Side-chain substitutions in a minibinder against a carrier domain-containing protein

The target is a carrier domain-containing protein from Desulfovibrionaceae, possibly a single domain of it. Its site is largely helical and mixes nonpolar with charged side chains. Structures and outcomes alike come from computational prediction, and nothing was measured.

Target sequence: MKELEELKSRLRNCLHTILELEPDLDDIELSHDLRDEFGMLKMLIERINEMELVEDDVARIESATVSFLEELQLPMSHVKVAAERRRFLQ

Starting binder, 90 residues: MFEIIDKLIDKIYDKFPEFKDLSDDERDKFYKYYPYIKYLLRFLMVFIEGIAGGGSEETVREELYALAPEFDDPEFREIIKRFFDRFLKD

Predicted complex (target, then binder):
Amino acid sequence: MKELEELKSRLRNCLHTILELEPDLDDIELSHDLRDEFGMLKMLIERINEMELVEDDVARIESATVSFLEELQLPMSHVKVAAERRRFLQ
Amino acid sequence: MFEIIDKLIDKIYDKFPEFKDLSDDERDKFYKYYPYIKYLLRFLMVFIEGIAGGGSEETVREELYALAPEFDDPEFREIIKRFFDRFLKD
Repeated sequence: MKELEELKSRLRNCLHTILELEPDLDDIELSHDLRDEFGMLKMLIERINEMELVEDDVARIESATVSFLEELQLPMSHVKVAAERRRFLQ
Repeated sequence: MFEIIDKLIDKIYDKFPEFKDLSDDERDKFYKYYPYIKYLLRFLMVFIEGIAGGGSEETVREELYALAPEFDDPEFREIIKRFFDRFLKD
């Protein structure tokens, strides 16, 4: 019971972290394209209280959330590779 | 569409000035990555909803792979599959 409430809190934190992207996407007019996705996220947050969670599930979701946020660095990775190729070919 | 992408590039540009050095070919590859963020978020939502909702690993995997055909670039399709295979059980 105490552990389930902790698992719910951890899941809630993950979903809120993802939700924090919505204002940034709104600033660059992408939030309309992602309206369904953020709507699903908000509905999922409302459902957490009714969920039966286990540690392994929450840990996997936490890891996937971190990896998703790291993938937002993907444009930087491509720029770095392209810049190194440009220098090498000069 | 290009205006939205330009605003995203400007935000990334302020954070990662190396993006100035992109050639036209590299810039075209970057524009392919804009839909990547959208699909990665959708994949993440499907993953979280499936795992937290008590779905079987097989069902979640099938739903995630069903989203992959919307990419017309095999390279990005493999990146998405590789991303989520890390978090699924056998």

Substitutions are always in the binder. Each variant is built on and compared with the baseline, the best design up to that point.

1. For Lys11→Phe/Ala52→Tyr, the takeaway is that predicted binding deteriorates sharply. No reliable complex emerges. In the baseline, Lys11 of helix 1 pairs with target Asp24 and Asp27, which phenylalanine cannot do, while Ala52 of helix 2 lies against target Met51, perhaps with little room for a ring.

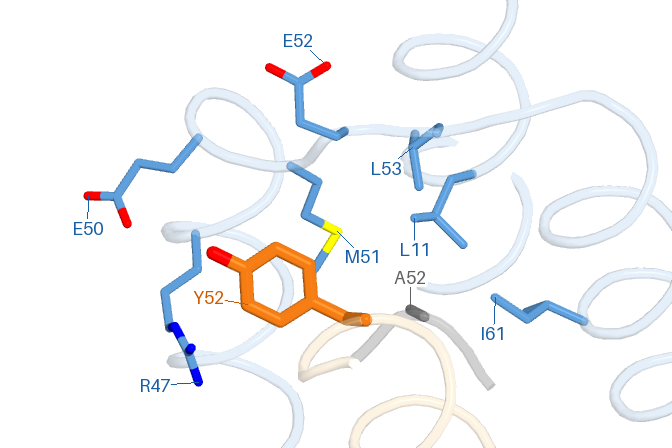
Ala52→Tyr near target Arg47, Met51 and Leu53, with the old side chain gray, the new one orange and target residues blue. These views use one predicted model apiece and draw its polar contacts as dashes; the text goes by what most predictions agree on, which may be fewer bonds.

2. Leu41→Ile/Ala52→Tyr has an unfavorable predicted effect on binding. Placement is again uncertain. Leu41 of helix 2 had nestled against target Glu37, Phe38 and Phe68, where a β-branched residue may fit poorly, although the recurring tyrosine could be responsible.

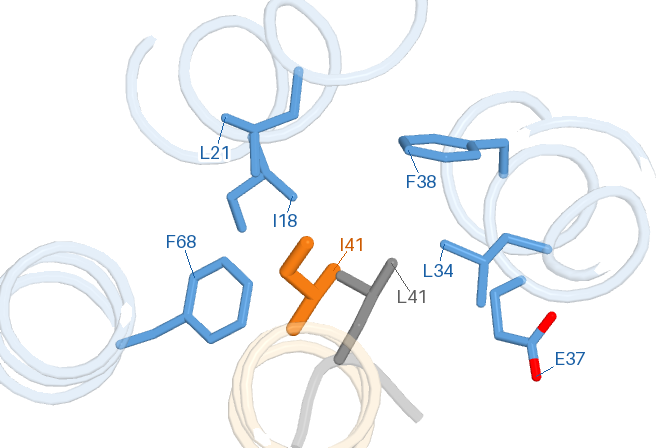
Leu41→Ile, overlaid on the earlier pose, near target Glu37, Phe38 and Phe68.

3. Met45→Val/Ile51→Thr is expected to lower affinity for the target. Val45 keeps methionine's contact with target Leu41 and adds Glu37 and Met40. Thr51 retains target Asp57 and Ile61 but loses Arg60; its smaller nonpolar surface may be the cost.

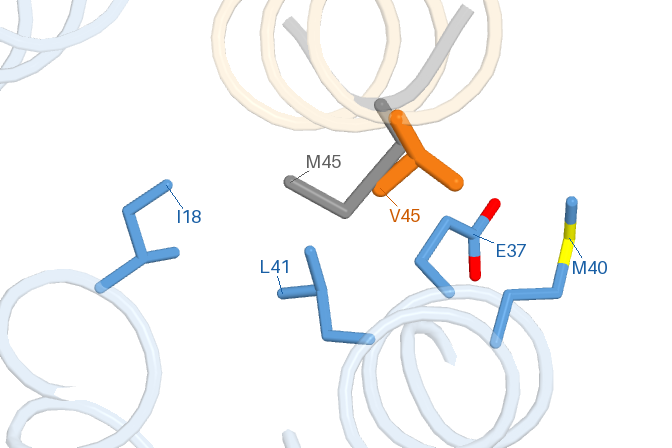
Met45→Val beside target Glu37, Met40 and Leu41.

4. Evaluated for binding, Phe19→Arg/Phe47→Leu is predicted to be strongly unfavorable. The binder cannot be placed with confidence. Phe19 had covered target Met76 and Val79, a greasy patch unlikely to welcome a charge, and Phe47 had met target Arg60, Ile61 and Ala64.

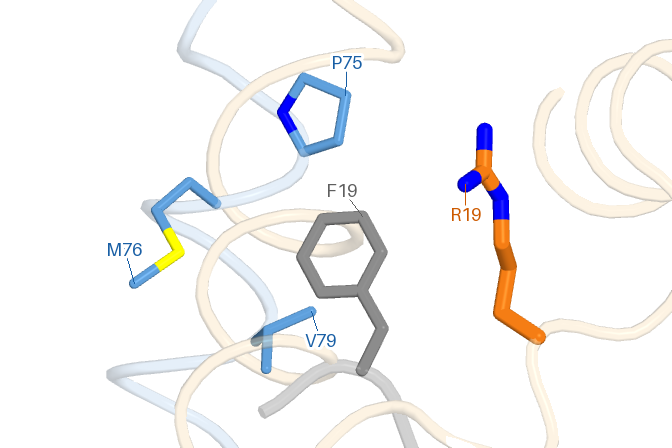
Phe19→Arg, overlaid on the earlier pose, near target Pro75, Met76 and Val79.

5. With Ile4→Met/Leu88→Gln, predicted binding deteriorates greatly. No dependable pose results. Ile4 had rested on target Glu29 and Leu30, whereas Leu88, in the terminal loop, only grazed target Arg60. These modest contacts do not explain so large a decline.

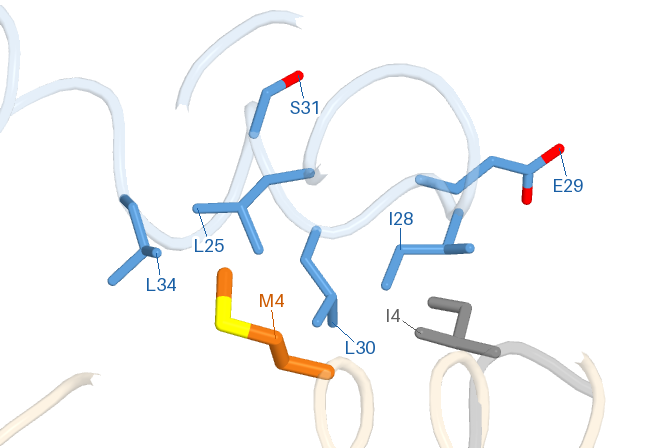
Ile4→Met, overlaid on the earlier pose, near target Ile28, Glu29 and Leu30.

6. The computed effect of Tyr36→Phe/Leu40→Phe is unfavorable. The pose shifts, and residue 36 exchanges target Leu74 for Phe68 and Glu71. Residue 40 keeps target Phe68, leaves Glu71 and reaches Ile18, Ala64 and Thr65. Binder Leu44 loses target Ile18 and Ala64, suggesting that the larger ring displaces it.

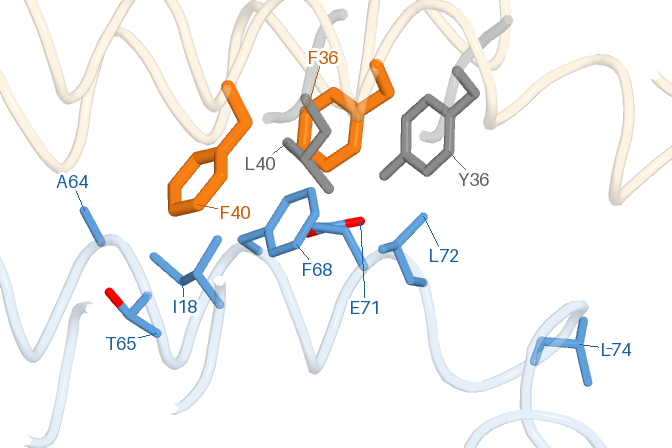
Tyr36→Phe/Leu40→Phe among target Ile18, Ala64, Phe68 and Glu71.

7. Phe30→Leu/Phe87→His is expected to raise affinity, and becomes the baseline. Residue 30 in helix 2 moves from target Pro75 to Met76. In helix 4, His87 preserves the backbone hydrogen bond to target Arg60 and the packing against Ser63, Ala64 and Ser67, while adding a hydrogen bond to Ser67. A polar ring plausibly suits this serine-lined surface.

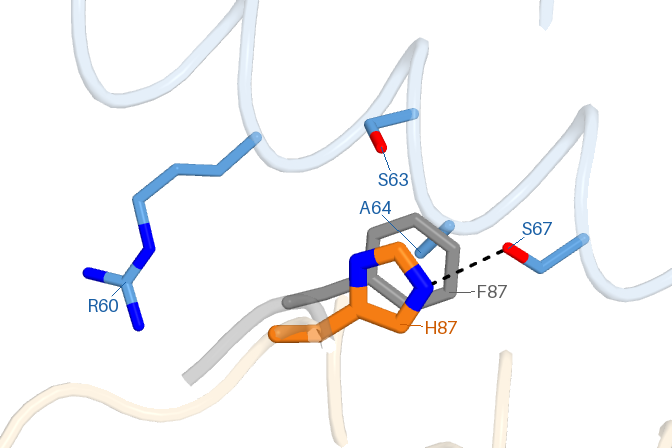
Phe87→His with target Arg60, Ser63, Ala64 and Ser67.

8. For Phe16→Lys/Glu57→Lys, the predicted verdict is strongly unfavorable. Residue 16, without a steady partner in this baseline, gains a salt bridge to target Asp24. In helix 3, however, Lys57 replaces a salt bridge to target Arg60 with likely repulsion. The pose shifts, and binder His87 and Lys89 lose their bonds to target Arg60 and Asp56, respectively.

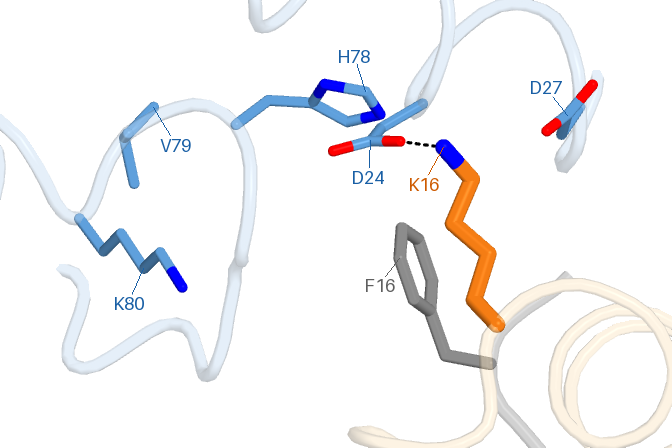
Phe16→Lys near target Asp24 and Asp27.

9. Lys11→His/Lys29→Leu/Phe47→Glu/Glu49→Asp makes predicted binding much worse. The complex is poorly determined. Lys11 had touched target Asp27, and Lys29 had no steady partner. Glu47 puts a charge where a ring met target Ile61 and Ala64, and the shorter Asp49 may miss glutamate's salt bridge to target Arg47.

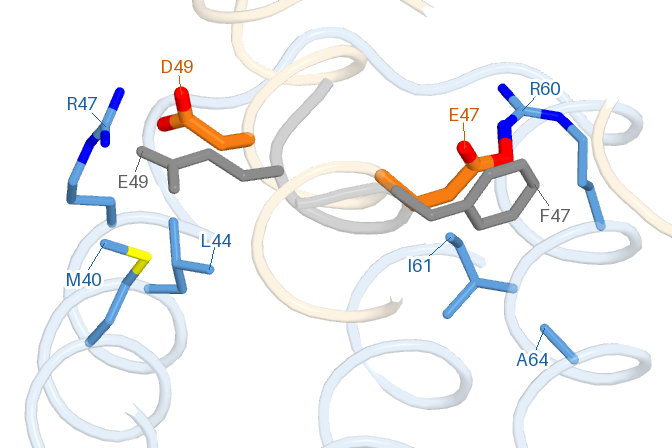
Phe47→Glu/Glu49→Asp near target Arg47, Arg60, Ile61 and Ala64.

10. Asp6→Arg/Tyr13→Arg has a favorable predicted effect and is carried forward. Neither original residue in helix 1 engaged the target consistently. Both arginines now form salt bridges with target Glu20, and Arg13 also pairs with Asp24. Charge complementarity probably helps seat the helix, which gains contacts with target Glu62 and Val66.

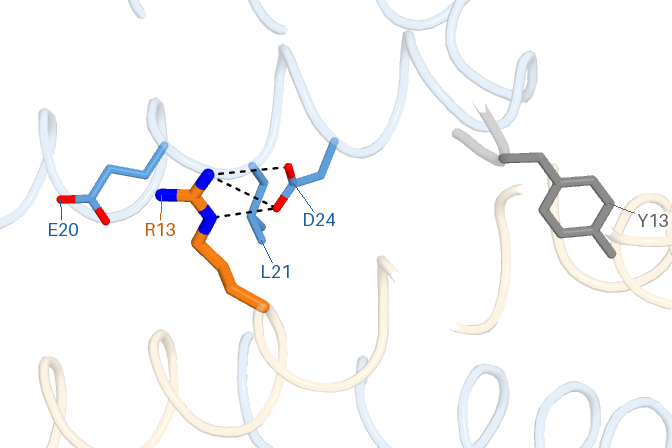
Tyr13→Arg, with the old binder overlaid on the new pose, near target Glu20, Leu21 and Asp24.

11. Met1→Glu/Arg13→Met/Phe47→Glu/Ala52→Phe is expected to lower affinity substantially. No trustworthy arrangement is found, and each change is suspect. Glu1 introduces like charge where methionine touched target Glu62, and Met13 cannot pair with target Glu20 or Asp24. Residue 47, previously against target Arg60 and Ala64, turns acidic, while Phe52 may crowd target Met51.

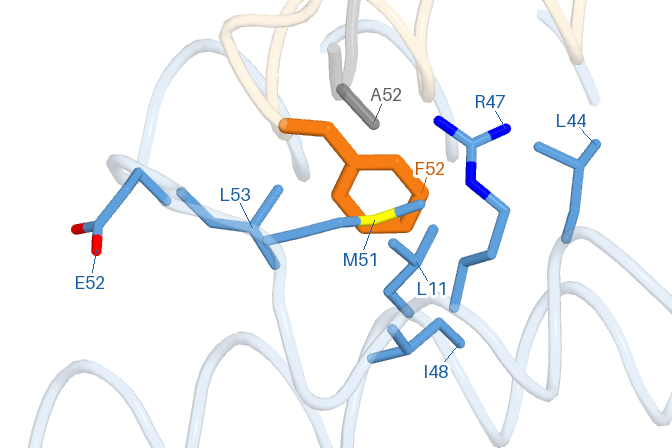
Ala52→Phe, overlaid on the earlier pose, near target Leu44, Arg47 and Met51.

12. Met1→Ser/Ile37→Leu/Met45→Ile/Phe47→Leu is judged favorable for predicted binding and becomes the baseline. Ile45 adds target Glu37 to methionine's contacts with Met40, Leu41 and Leu44, and Leu37 stays on target Leu72. Ser1 and Leu47 merely brush their predecessors' partners, so a ring at 47 appears dispensable. Helix 1 gains contacts with target Met76, Ser77 and Lys80, leaving the source of the benefit unresolved.

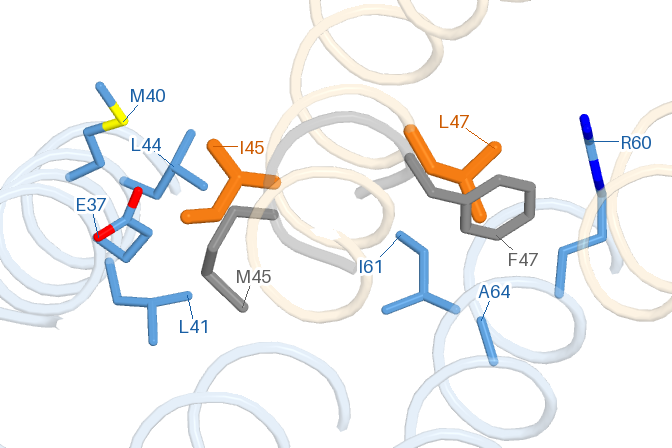
Met45→Ile/Phe47→Leu near target Glu37, Met40, Leu41, Arg60 and Ala64.

13. With Lys15→Gln/Leu37→Gln, predicted binding improves, and both substitutions are kept. Residue 15 moves from target Gln73 and Ser77 to Met76 and Lys80, where a neutral side chain may be better tolerated. Gln37 still rests on target Leu72, and its amide adds a hydrogen bond to the backbone of Glu71.

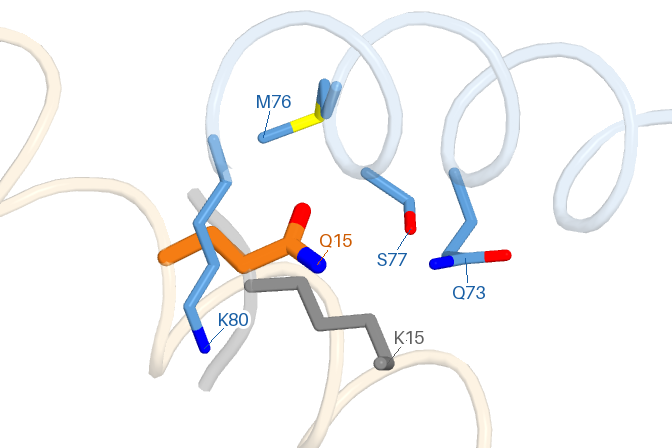
Lys15→Gln near target Gln73, Met76, Ser77 and Lys80.

14. The modelled effect of Leu8→Trp/Leu30→Phe on binding is unfavorable. Trp8 keeps target Leu69 and Glu70 but trades Val66 for Gln73. Phe30 keeps target Met76 but trades Val79 for Leu30 and Pro75. Binder Ile12 also loses target Leu21, hinting that the bulkier rings disturb neighboring packing.

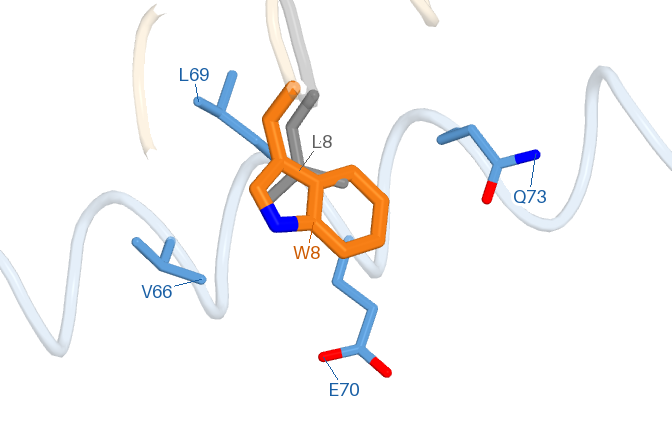
Leu8→Trp beside target Val66, Leu69, Glu70 and Gln73.

15. Lys11→Ala/Lys38→Tyr is expected to weaken affinity greatly. Ala11 no longer reaches target Gln73. Tyr38 still touches target Leu34 and Glu37, but a hydrogen bond replaces the salt bridge to Glu37, and the bond to the Asp33 backbone disappears. This acidic stretch seems to prefer a cation.

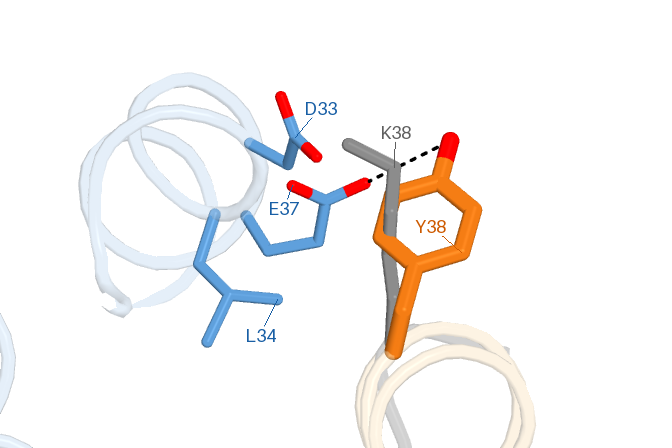
Lys38→Tyr beside target Asp33, Leu34 and Glu37.

16. For Leu44→Asn/Phe83→Leu, the computed assessment is strongly unfavorable. Asn44 retains target Ala64 but loses Thr65. Phe83 of helix 4 had spanned target Ser67, Phe68 and Glu71, whereas leucine only skims Ser67. Both changes probably strip nonpolar cover from the same target helix.

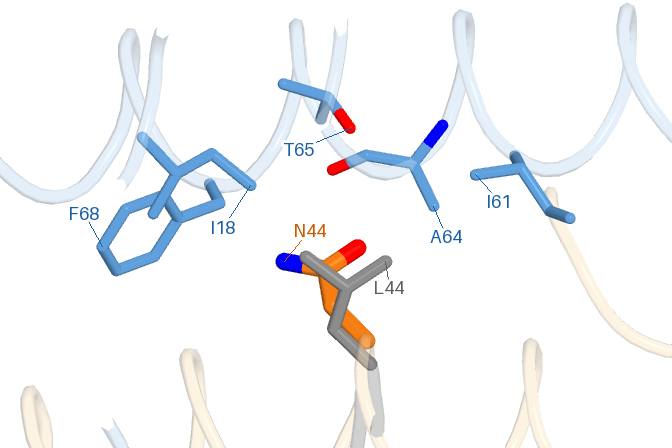
Leu44→Asn near target Ala64, Thr65 and Phe68.

17. Under Leu40→Lys/Arg42→Ala, predicted binding deteriorates sharply. Lys40 keeps contact with target Phe68 and Glu71 and gains a salt bridge and hydrogen bond with the latter. Ala42 forfeits arginine's salt bridge to target Glu37 and its contact with Met40. That loss, or the charge beside Phe68, may outweigh the new bonds.

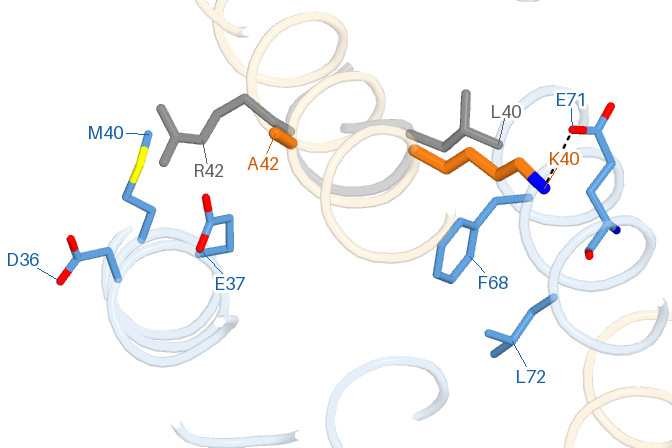
Leu40→Lys/Arg42→Ala near target Glu37, Met40, Phe68 and Glu71.

18. Arg6→Lys/Leu22→Met/Lys38→Leu/Leu47→Ala has a strongly unfavorable predicted effect. The binder's position becomes uncertain. Previously, Arg6 paired with target Glu20, loop residue Leu22 touched target Val79, and Leu47 made only glancing contact. Leu38 cannot reproduce lysine's salt bridge to target Glu37, a plausible but unisolated cause.

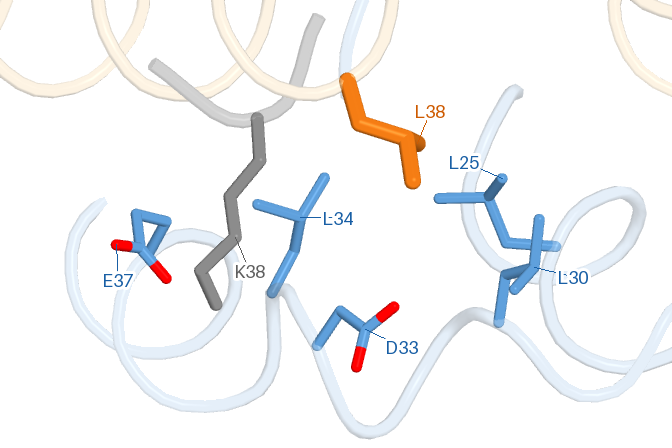
Lys38→Leu near target Asp33, Leu34 and Glu37.

19. Tyr34→Val/Tyr36→Leu is expected to raise affinity and is adopted. Val34 keeps target Leu30 and Asp33 but gives up Leu34 and tyrosine's hydrogen bonds, while Leu36 releases target Glu71. These losses do not explain the gain, though new hydrogen bonds elsewhere may contribute: binder Ser1 to target Glu62, and binder Tyr31 to the backbone of target Ile28.

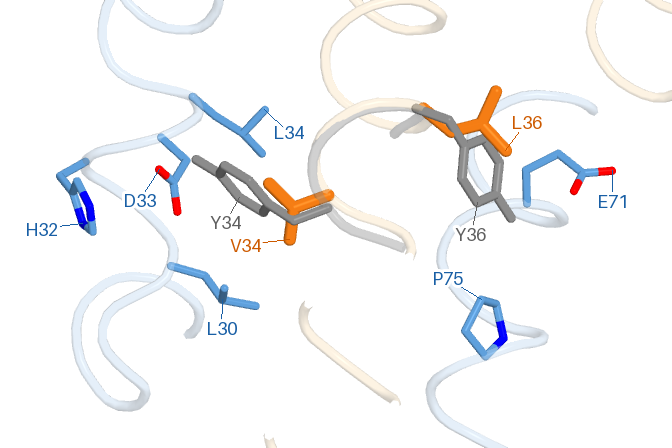
Tyr34→Val/Tyr36→Leu near target Leu30, Asp33, Leu34 and Glu71.

Variant 19 is the best design overall, with a confidently modelled interface and predicted binding far better than the starting binder's.

Final sequence: SFEIIRKLIDKIRDQFPEFKDLSDDERDKLYKYVPLQKYLLRFLIVLIEGIAGGGSEETVREELYALAPEFDDPEFREIIKRFFDRHLKD

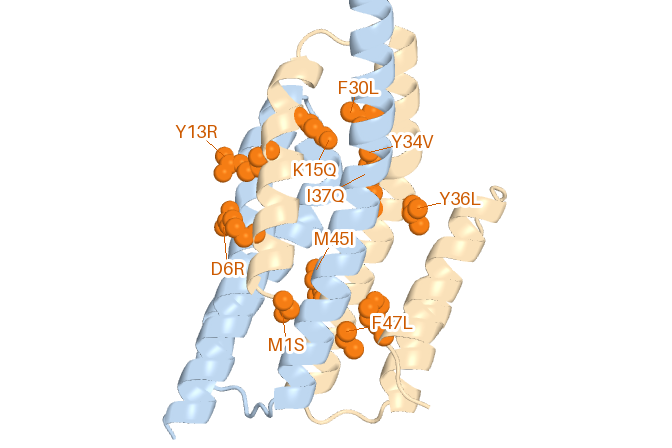
The final complex, with the target pale blue, the binder pale orange and side chains that differ from the start as orange spheres.

Because substitutions always came in groups, individual preferences remain inferences. The predictions favor a nonpolar core on binder helix 2: Leu40, Leu41, Leu44, Ile45, Ile48 and Ile51 cover a target surface that includes Leu41, Leu44, Ile61, Ala64 and Phe68, with binder Phe83 alongside. Binder Leu8 and Ile12 meet target Leu69, while binder Phe19 and Leu30 cover target Met76.

Around this core, the predictions favor complementary charges: binder Arg6 and Arg13 for target Glu20 and Asp24, binder Lys38 and Arg42 for target Glu37, and binder Glu57 for target Arg60. Hydrogen-bonding side chains appear to suit binder positions 37 and 87, opposite target Glu71 and Ser67.

They disfavor variants that put aromatic rings at binder positions 8, 30, 40 or 52, charges at 19, 40 or 47, or smaller side chains at 44 and 83, as well as those that replace Lys11 or remove the charges facing target Glu37 and Arg60.